Interviewer: This site mixes greasy helical side chains with charged groups and exposed backbone. A binder has to cover the first without leaving the others short of polar partners. The target is archaeal ribonuclease P protein component 2, and the binder is a nanobody, each numbered sequentially along its chain.

The target sequence: MILPSSRHKKRYIYFEVISDEKVFKDEVKKGIYDTALRFLGEDGFSKAGIQIVNDNIIRVDSQYKDTMIAVLSLVRRIGEKQIVINTLKTSGSIKKLAKNEVLKKDGKRFSQ

The starting nanobody: EVQLVESGGGLVQAGGSLRLSCVASGIILERSVLAWYRQPPGNERDWVATISSEIPRSADSVKGRFTVSRDNAKNTLYLQMNSLEPEDTATYYCWDLKRQIWGQGTLVTVSS

A model of the two together, with the target as the first chain:
Amino acid sequence: MILPSSRHKKRYIYFEVISDEKVFKDEVKKGIYDTALRFLGEDGFSKAGIQIVNDNIIRVDSQYKDTMIAVLSLVRRIGEKQIVINTLKTSGSIKKLAKNEVLKKDGKRFSQ
Amino acid sequence: EVQLVESGGGLVQAGGSLRLSCVASGIILERSVLAWYRQPPGNERDWVATISSEIPRSADSVKGRFTVSRDNAKNTLYLQMNSLEPEDTATYYCWDLKRQIWGQGTLVTVSS
Repeated sequence: MILPSSRHKKRYIYFEVISDEKVFKDEVKKGIYDTALRFLGEDGFSKAGIQIVNDNIIRVDSQYKDTMIAVLSLVRRIGEKQIVINTLKTSGSIKKLAKNEVLKKDGKRFSQ
Repeated sequence: EVQLVESGGGLVQAGGSLRLSCVASGIILERSVLAWYRQPPGNERDWVATISSEIPRSADSVKGRFTVSRDNAKNTLYLQMNSLEPEDTATYYCWDLKRQIWGQGTLVTVSS
């Protein structure tokens, strides 16, 4: 029988990183994963289906979209560097987000 | 057993203020990550603000106008909304990250 439609769907979250210091993409990814694991636990982390698919796009199970946005709002520090992660856009289609990411991506890797 | 109950919504003129409350029962909110979300009519639920260890974060669209806070003695989360605009019209939901539970919502209608 048909399952609730949201259980199988993915959502993509486009975010930007704001910092007074340069923060590398691998540091951002680690910080996001560490924060998600800390606040969701191993069970919640696994159920959320978190995958950072580009430097600035996160894929999650659709029912965890709101959860992941809250988690991103809790990422405040990577090492000694203070950062802010802003959620800019969400979509069920990575193609829509990839257009925006391509237009902005090079500037974000080194400054924010 | 665990419940979050929002209150304080209503009809208000643009430029006005409202204070929303979210009372928790069955848990102690002191060490919880708490958030407000809102769902405008006919739209998806949007993040408004998160508070962790008394440190708040809010969406850019409400920064400077909305303030999230917590009263641990009353086990209550608050959202102070100032300078309300018609686009703030939505059902506002309280949310607890740890338990992934939502309140039932309180409707805020801002008229011009």

How do they meet?

Designer: All structures and binding outcomes here come from computation, and none from measurement. The nanobody's CDR loops and framework lie across the target helix running from Lys65 to Leu74, and also reach target Phe39. Each variant is compared with the template, the best design so far.

Interviewer: What does Ser52Tyr do in CDR2?

Designer: It ranks far higher and becomes the template. Serine only grazes target Leu74, whereas tyrosine rests against both Phe39 and Leu74, probably covering exposed hydrophobic surface. Binder Leu97 also gains contact with target Leu40, and binder Gln100 hydrogen-bonds to target Thr67.

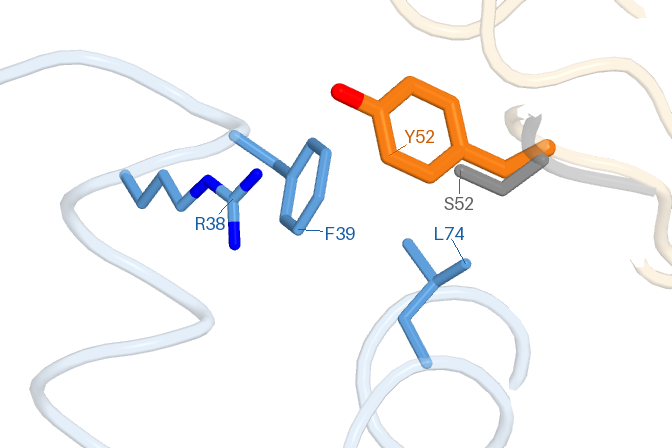
Ser52Tyr beside target Arg38, Phe39 and Leu74, with the old side chain gray, the new one orange and the target blue. Dashes in these pictures mark polar contacts in a single prediction; only those that persist from model to model count as bonds in the text.

Interviewer: And Ile55Phe in CDR2 with Trp95Phe in CDR3?

Designer: Predicted binding is essentially unchanged, so the template stays. Phe55 still meets target Arg76 but loses a backbone hydrogen bond to it. The smaller Phe95 leaves target Ala70 and only brushes Thr67, which binder Leu97 now contacts, perhaps compensating.

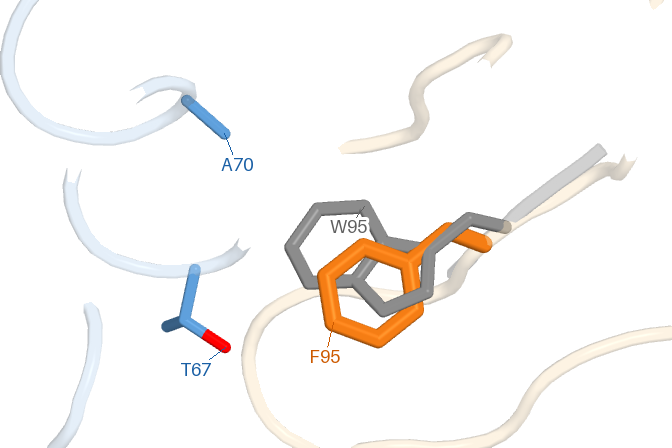
Trp95Phe with target Thr67 and Ala70.

Interviewer: What about Tyr52Trp?

Designer: It ranks about level and is not adopted. Tryptophan keeps target Phe39 and trades Leu74 for Arg38, while binder Leu97 loses target Leu40. Either aromatic ring seems to serve.

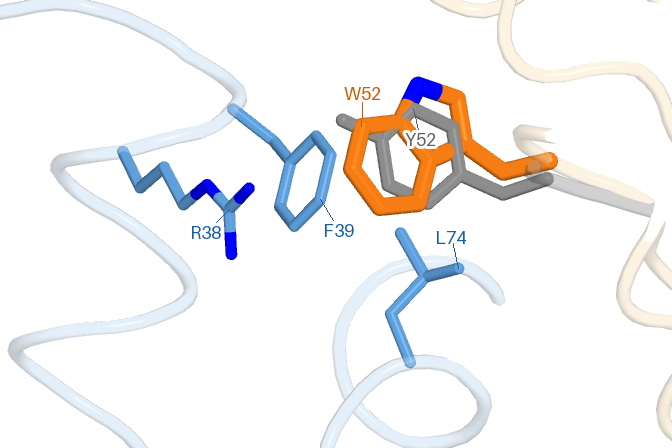
Tyr52Trp with target Arg38, Phe39 and Leu74.

Interviewer: And Tyr52Lys?

Designer: Computed binding goes down sharply. Lysine reaches the same target residues, Phe39 and Leu74, so the contacts alone don't explain it. A flexible, charged chain is probably a poor substitute for a flat ring on this greasy patch.

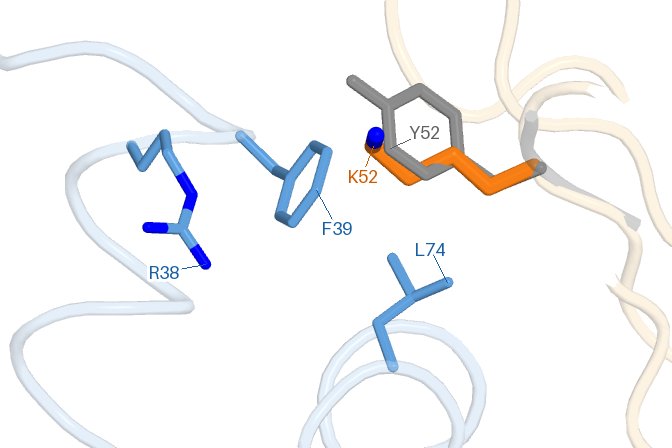
Tyr52Lys with target Arg38, Phe39 and Leu74.

Interviewer: How does Pro56Ile in CDR2 fare with Gln100Arg in CDR3?

Designer: Predicted binding is improved, and both enter the template. Arg100 gives up glutamine's bond to target Thr67, instead hydrogen-bonding to the Gln63 backbone and lying against Tyr64. Position 56 has no lasting target contact either way, though it could affect loop shape, so neither replacement gets sole credit.

Elsewhere, binder Trp95 gains target Asp66, Tyr52 loses Leu74, and Ile55 loses its backbone bond to Arg76. Binder Asp60 also comes near the like charge of target Glu16.

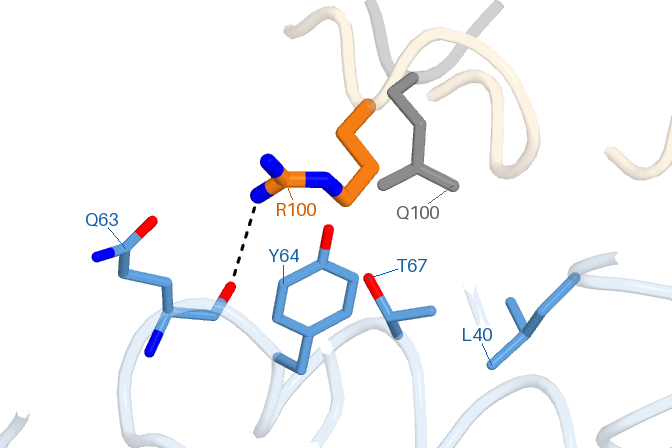
Gln100Arg with target Leu40, Gln63, Tyr64 and Thr67.

Interviewer: What happens with Arg100Tyr?

Designer: That ranks lower. Tyrosine touches target Tyr64 and Thr67 but lacks the bond to the Gln63 backbone, and binder Trp95 loses target Asp66. Arginine's long reach and hydrogen-bond donors seem to suit this edge better.

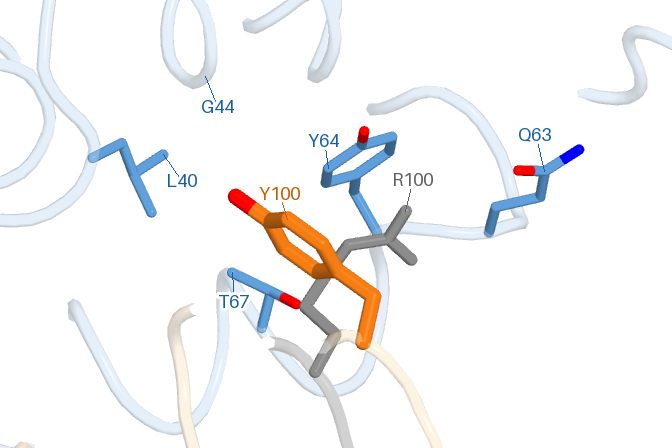
Arg100Tyr with target Leu40, Gly44, Gln63, Tyr64 and Thr67.

Interviewer: And Ser53Glu, in CDR2?

Designer: Computed binding hardly moves, and serine stays. Neither side chain engages the target consistently, which probably explains the tolerance. Binder Arg57 loses a hydrogen bond to target Asn86 at no evident cost.

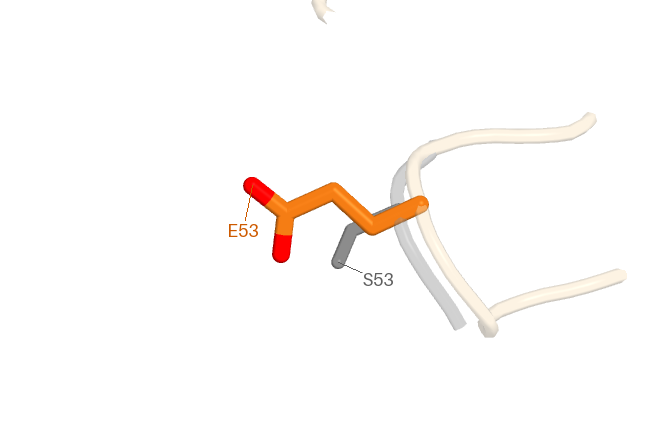
Ser53Glu, with no target residue close enough to be drawn.

Interviewer: What about Thr50Gly in CDR2 with Trp95Tyr?

Designer: The pair is expected to reduce affinity greatly. Glycine loses threonine's hydrogen bond to target Ser73 and most of its contact with Leu74. Tyr95 hydrogen-bonds to target Thr67 but gives up Asp66 and Ala70. Binder Val33 also loses target Leu74, and Leu97 shifts from Phe39 toward Thr67 and Ala70. Shrinking both side chains may loosen the fit, but their shares cannot be separated.

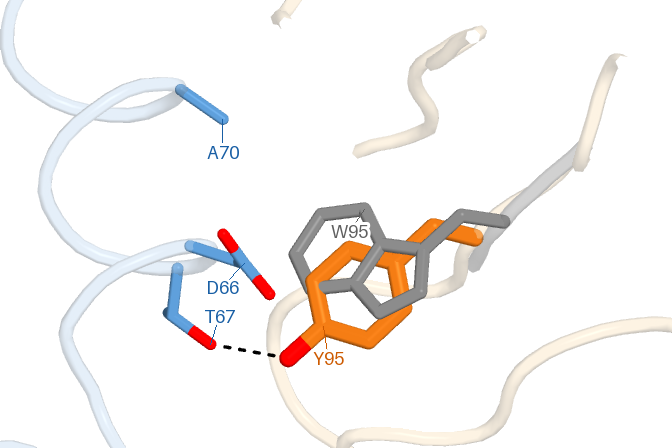
Trp95Tyr with target Asp66, Thr67 and Ala70.

Interviewer: And Tyr52Gln with Ile55Leu?

Designer: Predicted binding is reduced. Gln52 still meets target Phe39, but without a ring, while Leu55 leaves Arg76 and only skims Leu74. Binder Val33 loses target Leu74, and Leu97 loses Leu40. Either replacement could be thinning the hydrophobic cover.

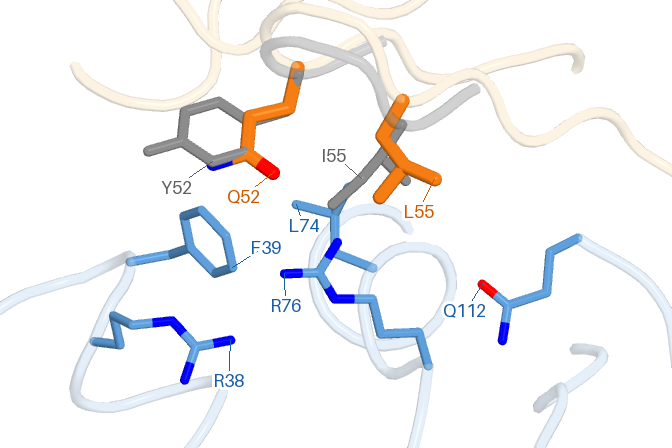
Tyr52Gln and Ile55Leu with target Arg38, Phe39, Leu74, Arg76 and Gln112.

Interviewer: What of Ile55Tyr with Arg57His, both in CDR2?

Designer: The variant ranks alongside the template, which stays. Arg57 hydrogen-bonds to target Asn86 and the backbones of Ser73 and Ile85, whereas the shorter histidine holds only Ser73. Tyr55 keeps target Arg76 and adds Leu74 and a bond to the Ser73 backbone, so gains may offset losses.

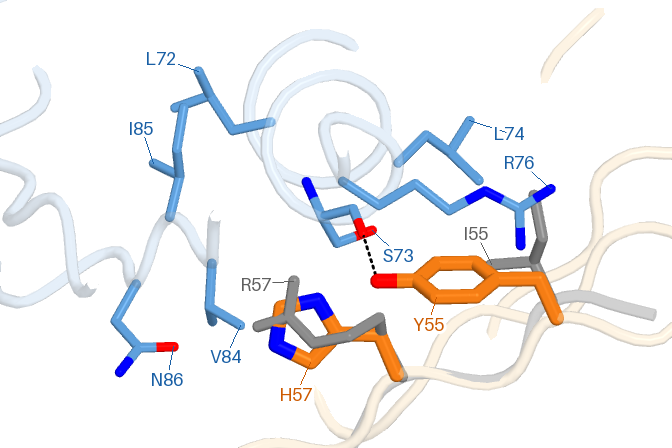
Arg57His and Ile55Tyr with target Leu72, Ser73, Leu74, Arg76, Val84, Ile85 and Asn86.

Interviewer: And Leu97Tyr, in CDR3?

Designer: It ranks far lower. Leucine nestles against target Phe39 and Leu40, but with tyrosine the complex cannot be placed reliably. The ring may be too bulky, though there are no trustworthy contacts to check.

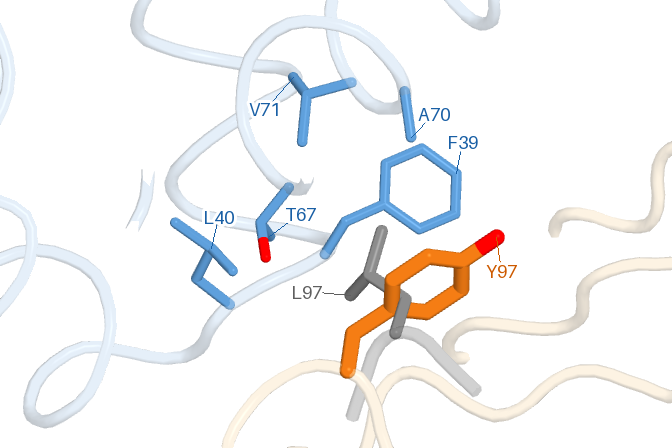
Leu97Tyr with target Phe39, Leu40, Thr67, Ala70 and Val71.

Interviewer: How does Thr50Ser do?

Designer: Computed binding goes down. Serine keeps both the hydrogen bond to target Ser73 and the contact with Leu74. The difference may lie in threonine's methyl group, which fills space and restricts the hydroxyl's orientation.

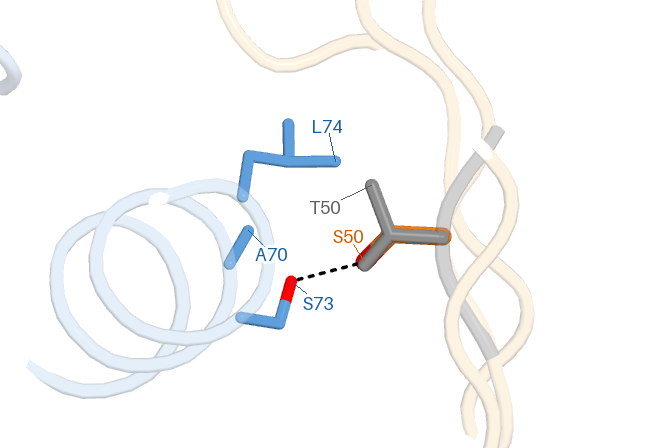
Thr50Ser with target Ala70, Ser73 and Leu74.

Interviewer: And Tyr52Asn with Arg57Gln?

Designer: Together they rank much lower. Asn52 makes only glancing contact with target Phe39 and Leu74. Gln57 still lies against target Ser73 but has none of arginine's hydrogen bonds. Binder Ile55 picks up target Leu74, apparently too little to make up for both.

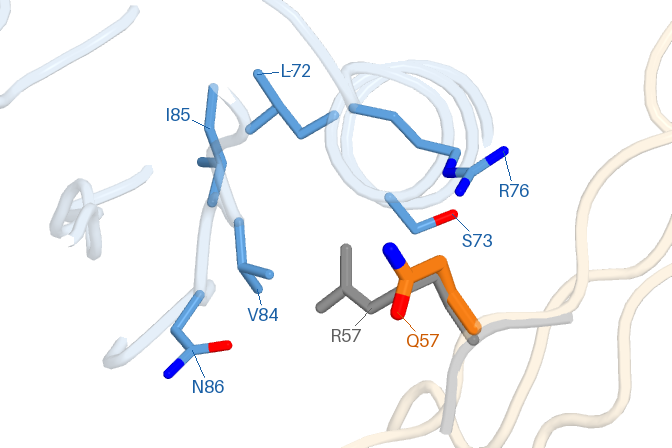
Arg57Gln with target Leu72, Ser73, Arg76, Val84, Ile85 and Asn86.

Interviewer: What does Thr50Arg do?

Designer: Predicted binding is greatly reduced, and no dependable binding arrangement emerges. Threonine sits close against target Ser73 and Leu74, where a long, charged side chain probably has no room.

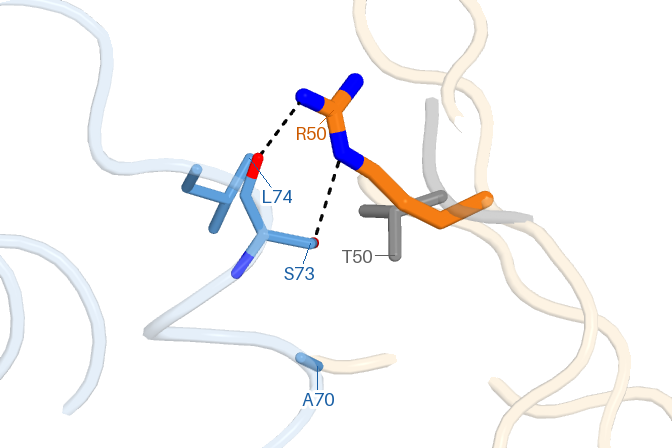
Thr50Arg with target Ala70, Ser73 and Leu74.

Interviewer: And Val33Leu in CDR1 with Leu97Met?

Designer: Computed binding drops steeply. Leu33 keeps target Phe39 and Leu74, while Met97 keeps Phe39 and Leu40 and adds Thr67. Farther off, binder Arg57 loses its bonds to target Ile85 and Asn86 and approaches the positive Arg76. The longer side chains may nudge the nanobody out of position.

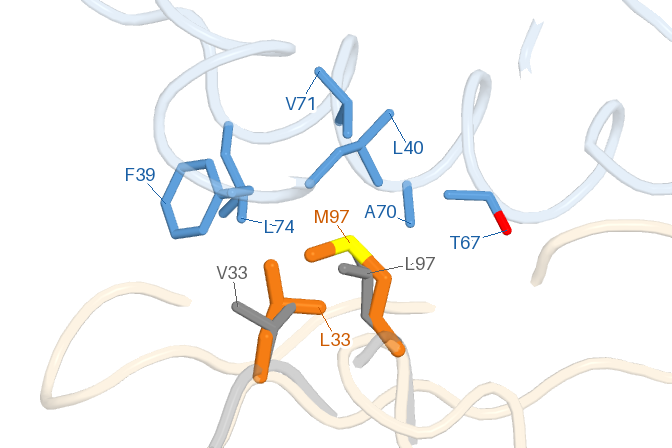
Leu97Met and Val33Leu with target Phe39, Leu40, Thr67, Ala70, Val71 and Leu74.

Interviewer: What about Val33Tyr?

Designer: It ranks far below the template, and its placement on the target is uncertain. Valine fits against target Phe39 and Leu74, and I infer that there is little room for anything larger.

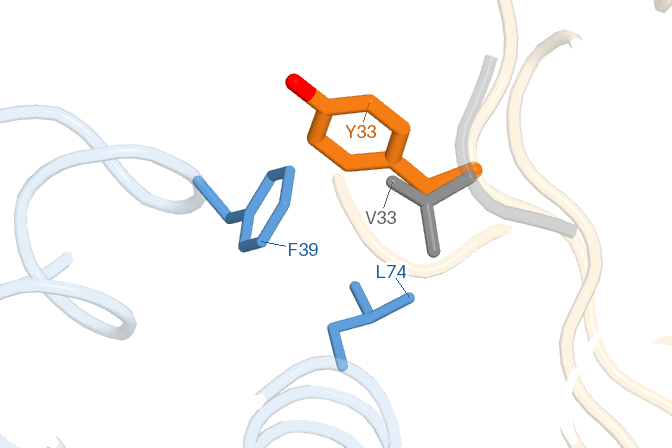
Val33Tyr with target Phe39 and Leu74.

Interviewer: And Arg57Asn?

Designer: It is expected to reduce affinity. Asparagine keeps the bond to the target's Ser73 backbone but falls short of Ile85 and Asn86. Histidine has the same limited contacts, yet holds level when paired with Tyr55, which suggests that a neighbor can compensate.

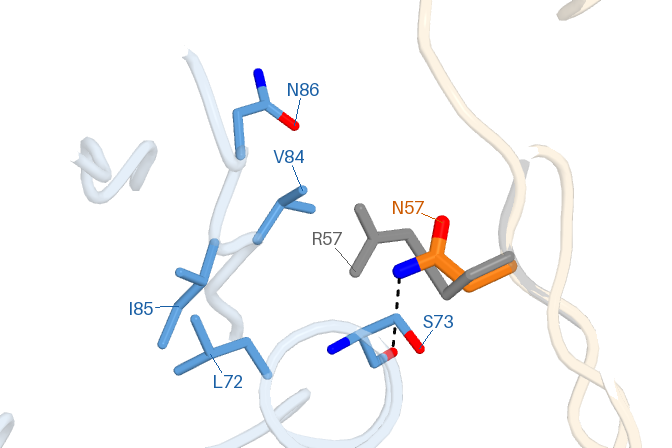
Arg57Asn with target Leu72, Ser73, Val84, Ile85 and Asn86.

Interviewer: How does Tyr52Asp fare?

Designer: Predicted binding is reduced. Aspartate touches target Phe39 and Leu74, but a carboxylate is costly to shield from water, and binder Leu97 loses target Leu40. With either charge disfavored, the ring is probably what matters.

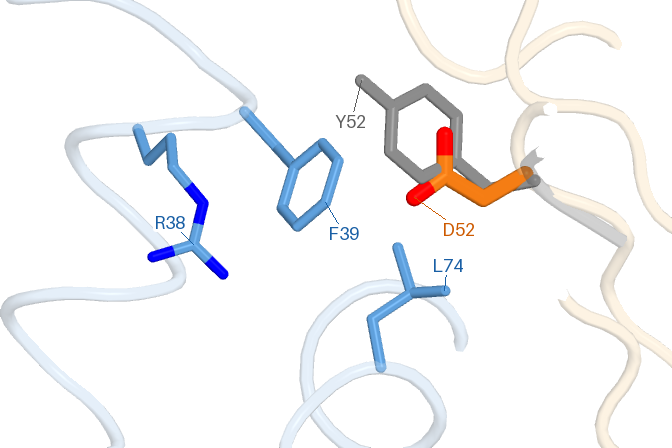
Tyr52Asp with target Arg38, Phe39 and Leu74.

Interviewer: And Ile55Pro?

Designer: It ranks lower. Isoleucine leans on target Arg76, which proline scarcely reaches. Proline may also constrain the loop unfavorably.

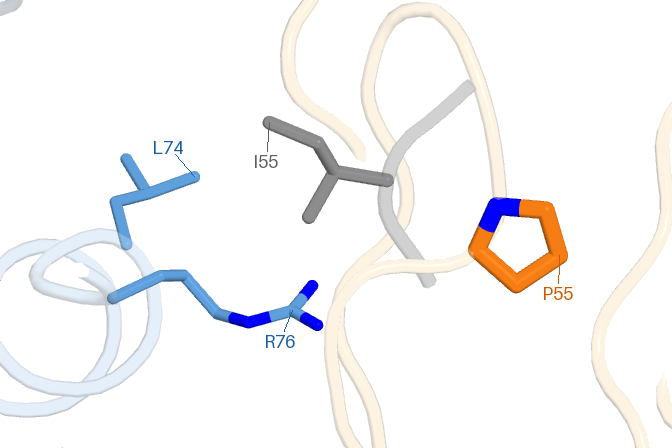
Ile55Pro with target Leu74 and Arg76.

Interviewer: Which design comes out best overall?

Designer: The one carrying Ser52Tyr, Pro56Ile and Gln100Arg. It ranks far above the start, and its interface is predicted with confidence.

Its sequence: EVQLVESGGGLVQAGGSLRLSCVASGIILERSVLAWYRQPPGNERDWVATIYSEIIRSADSVKGRFTVSRDNAKNTLYLQMNSLEPEDTATYYCWDLKRRIWGQGTLVTVSS

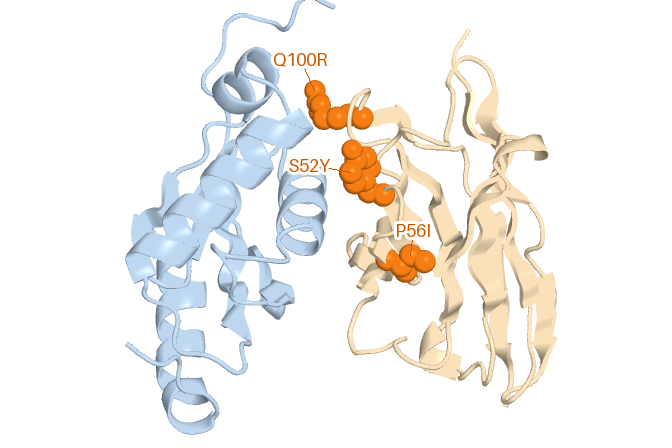
The whole final complex, with the target pale blue, the binder pale orange and the side chains that differ from the start as orange spheres.

Interviewer: So what does this target want from a binder?

Designer: The predictions favor an aromatic ring at binder position 52 against target Phe39, with compact Val33 and Leu97 covering the Phe39, Leu40 and Leu74 patch. They favor Thr50 beside target Ser73, and a substantial hydrophobic or aromatic side chain at 55 against Arg76. Arginines at 57 and 100 reach the target's backbone, although histidine serves at 57 alongside Tyr55.

Binder Trp95 covers the central helix, with phenylalanine tolerated alongside Phe55. The framework's Tyr37 and Trp102 meet target Asp66, Trp47 meets Ile69 and Ser73, and Glu44 pairs with Arg11, though these framework positions are untested.

The predictions disfavor charged or small polar residues at 52, extra bulk at 33 or 97, shrinking or greatly enlarging Thr50, proline at 55, and shortening Arg57 without compensation.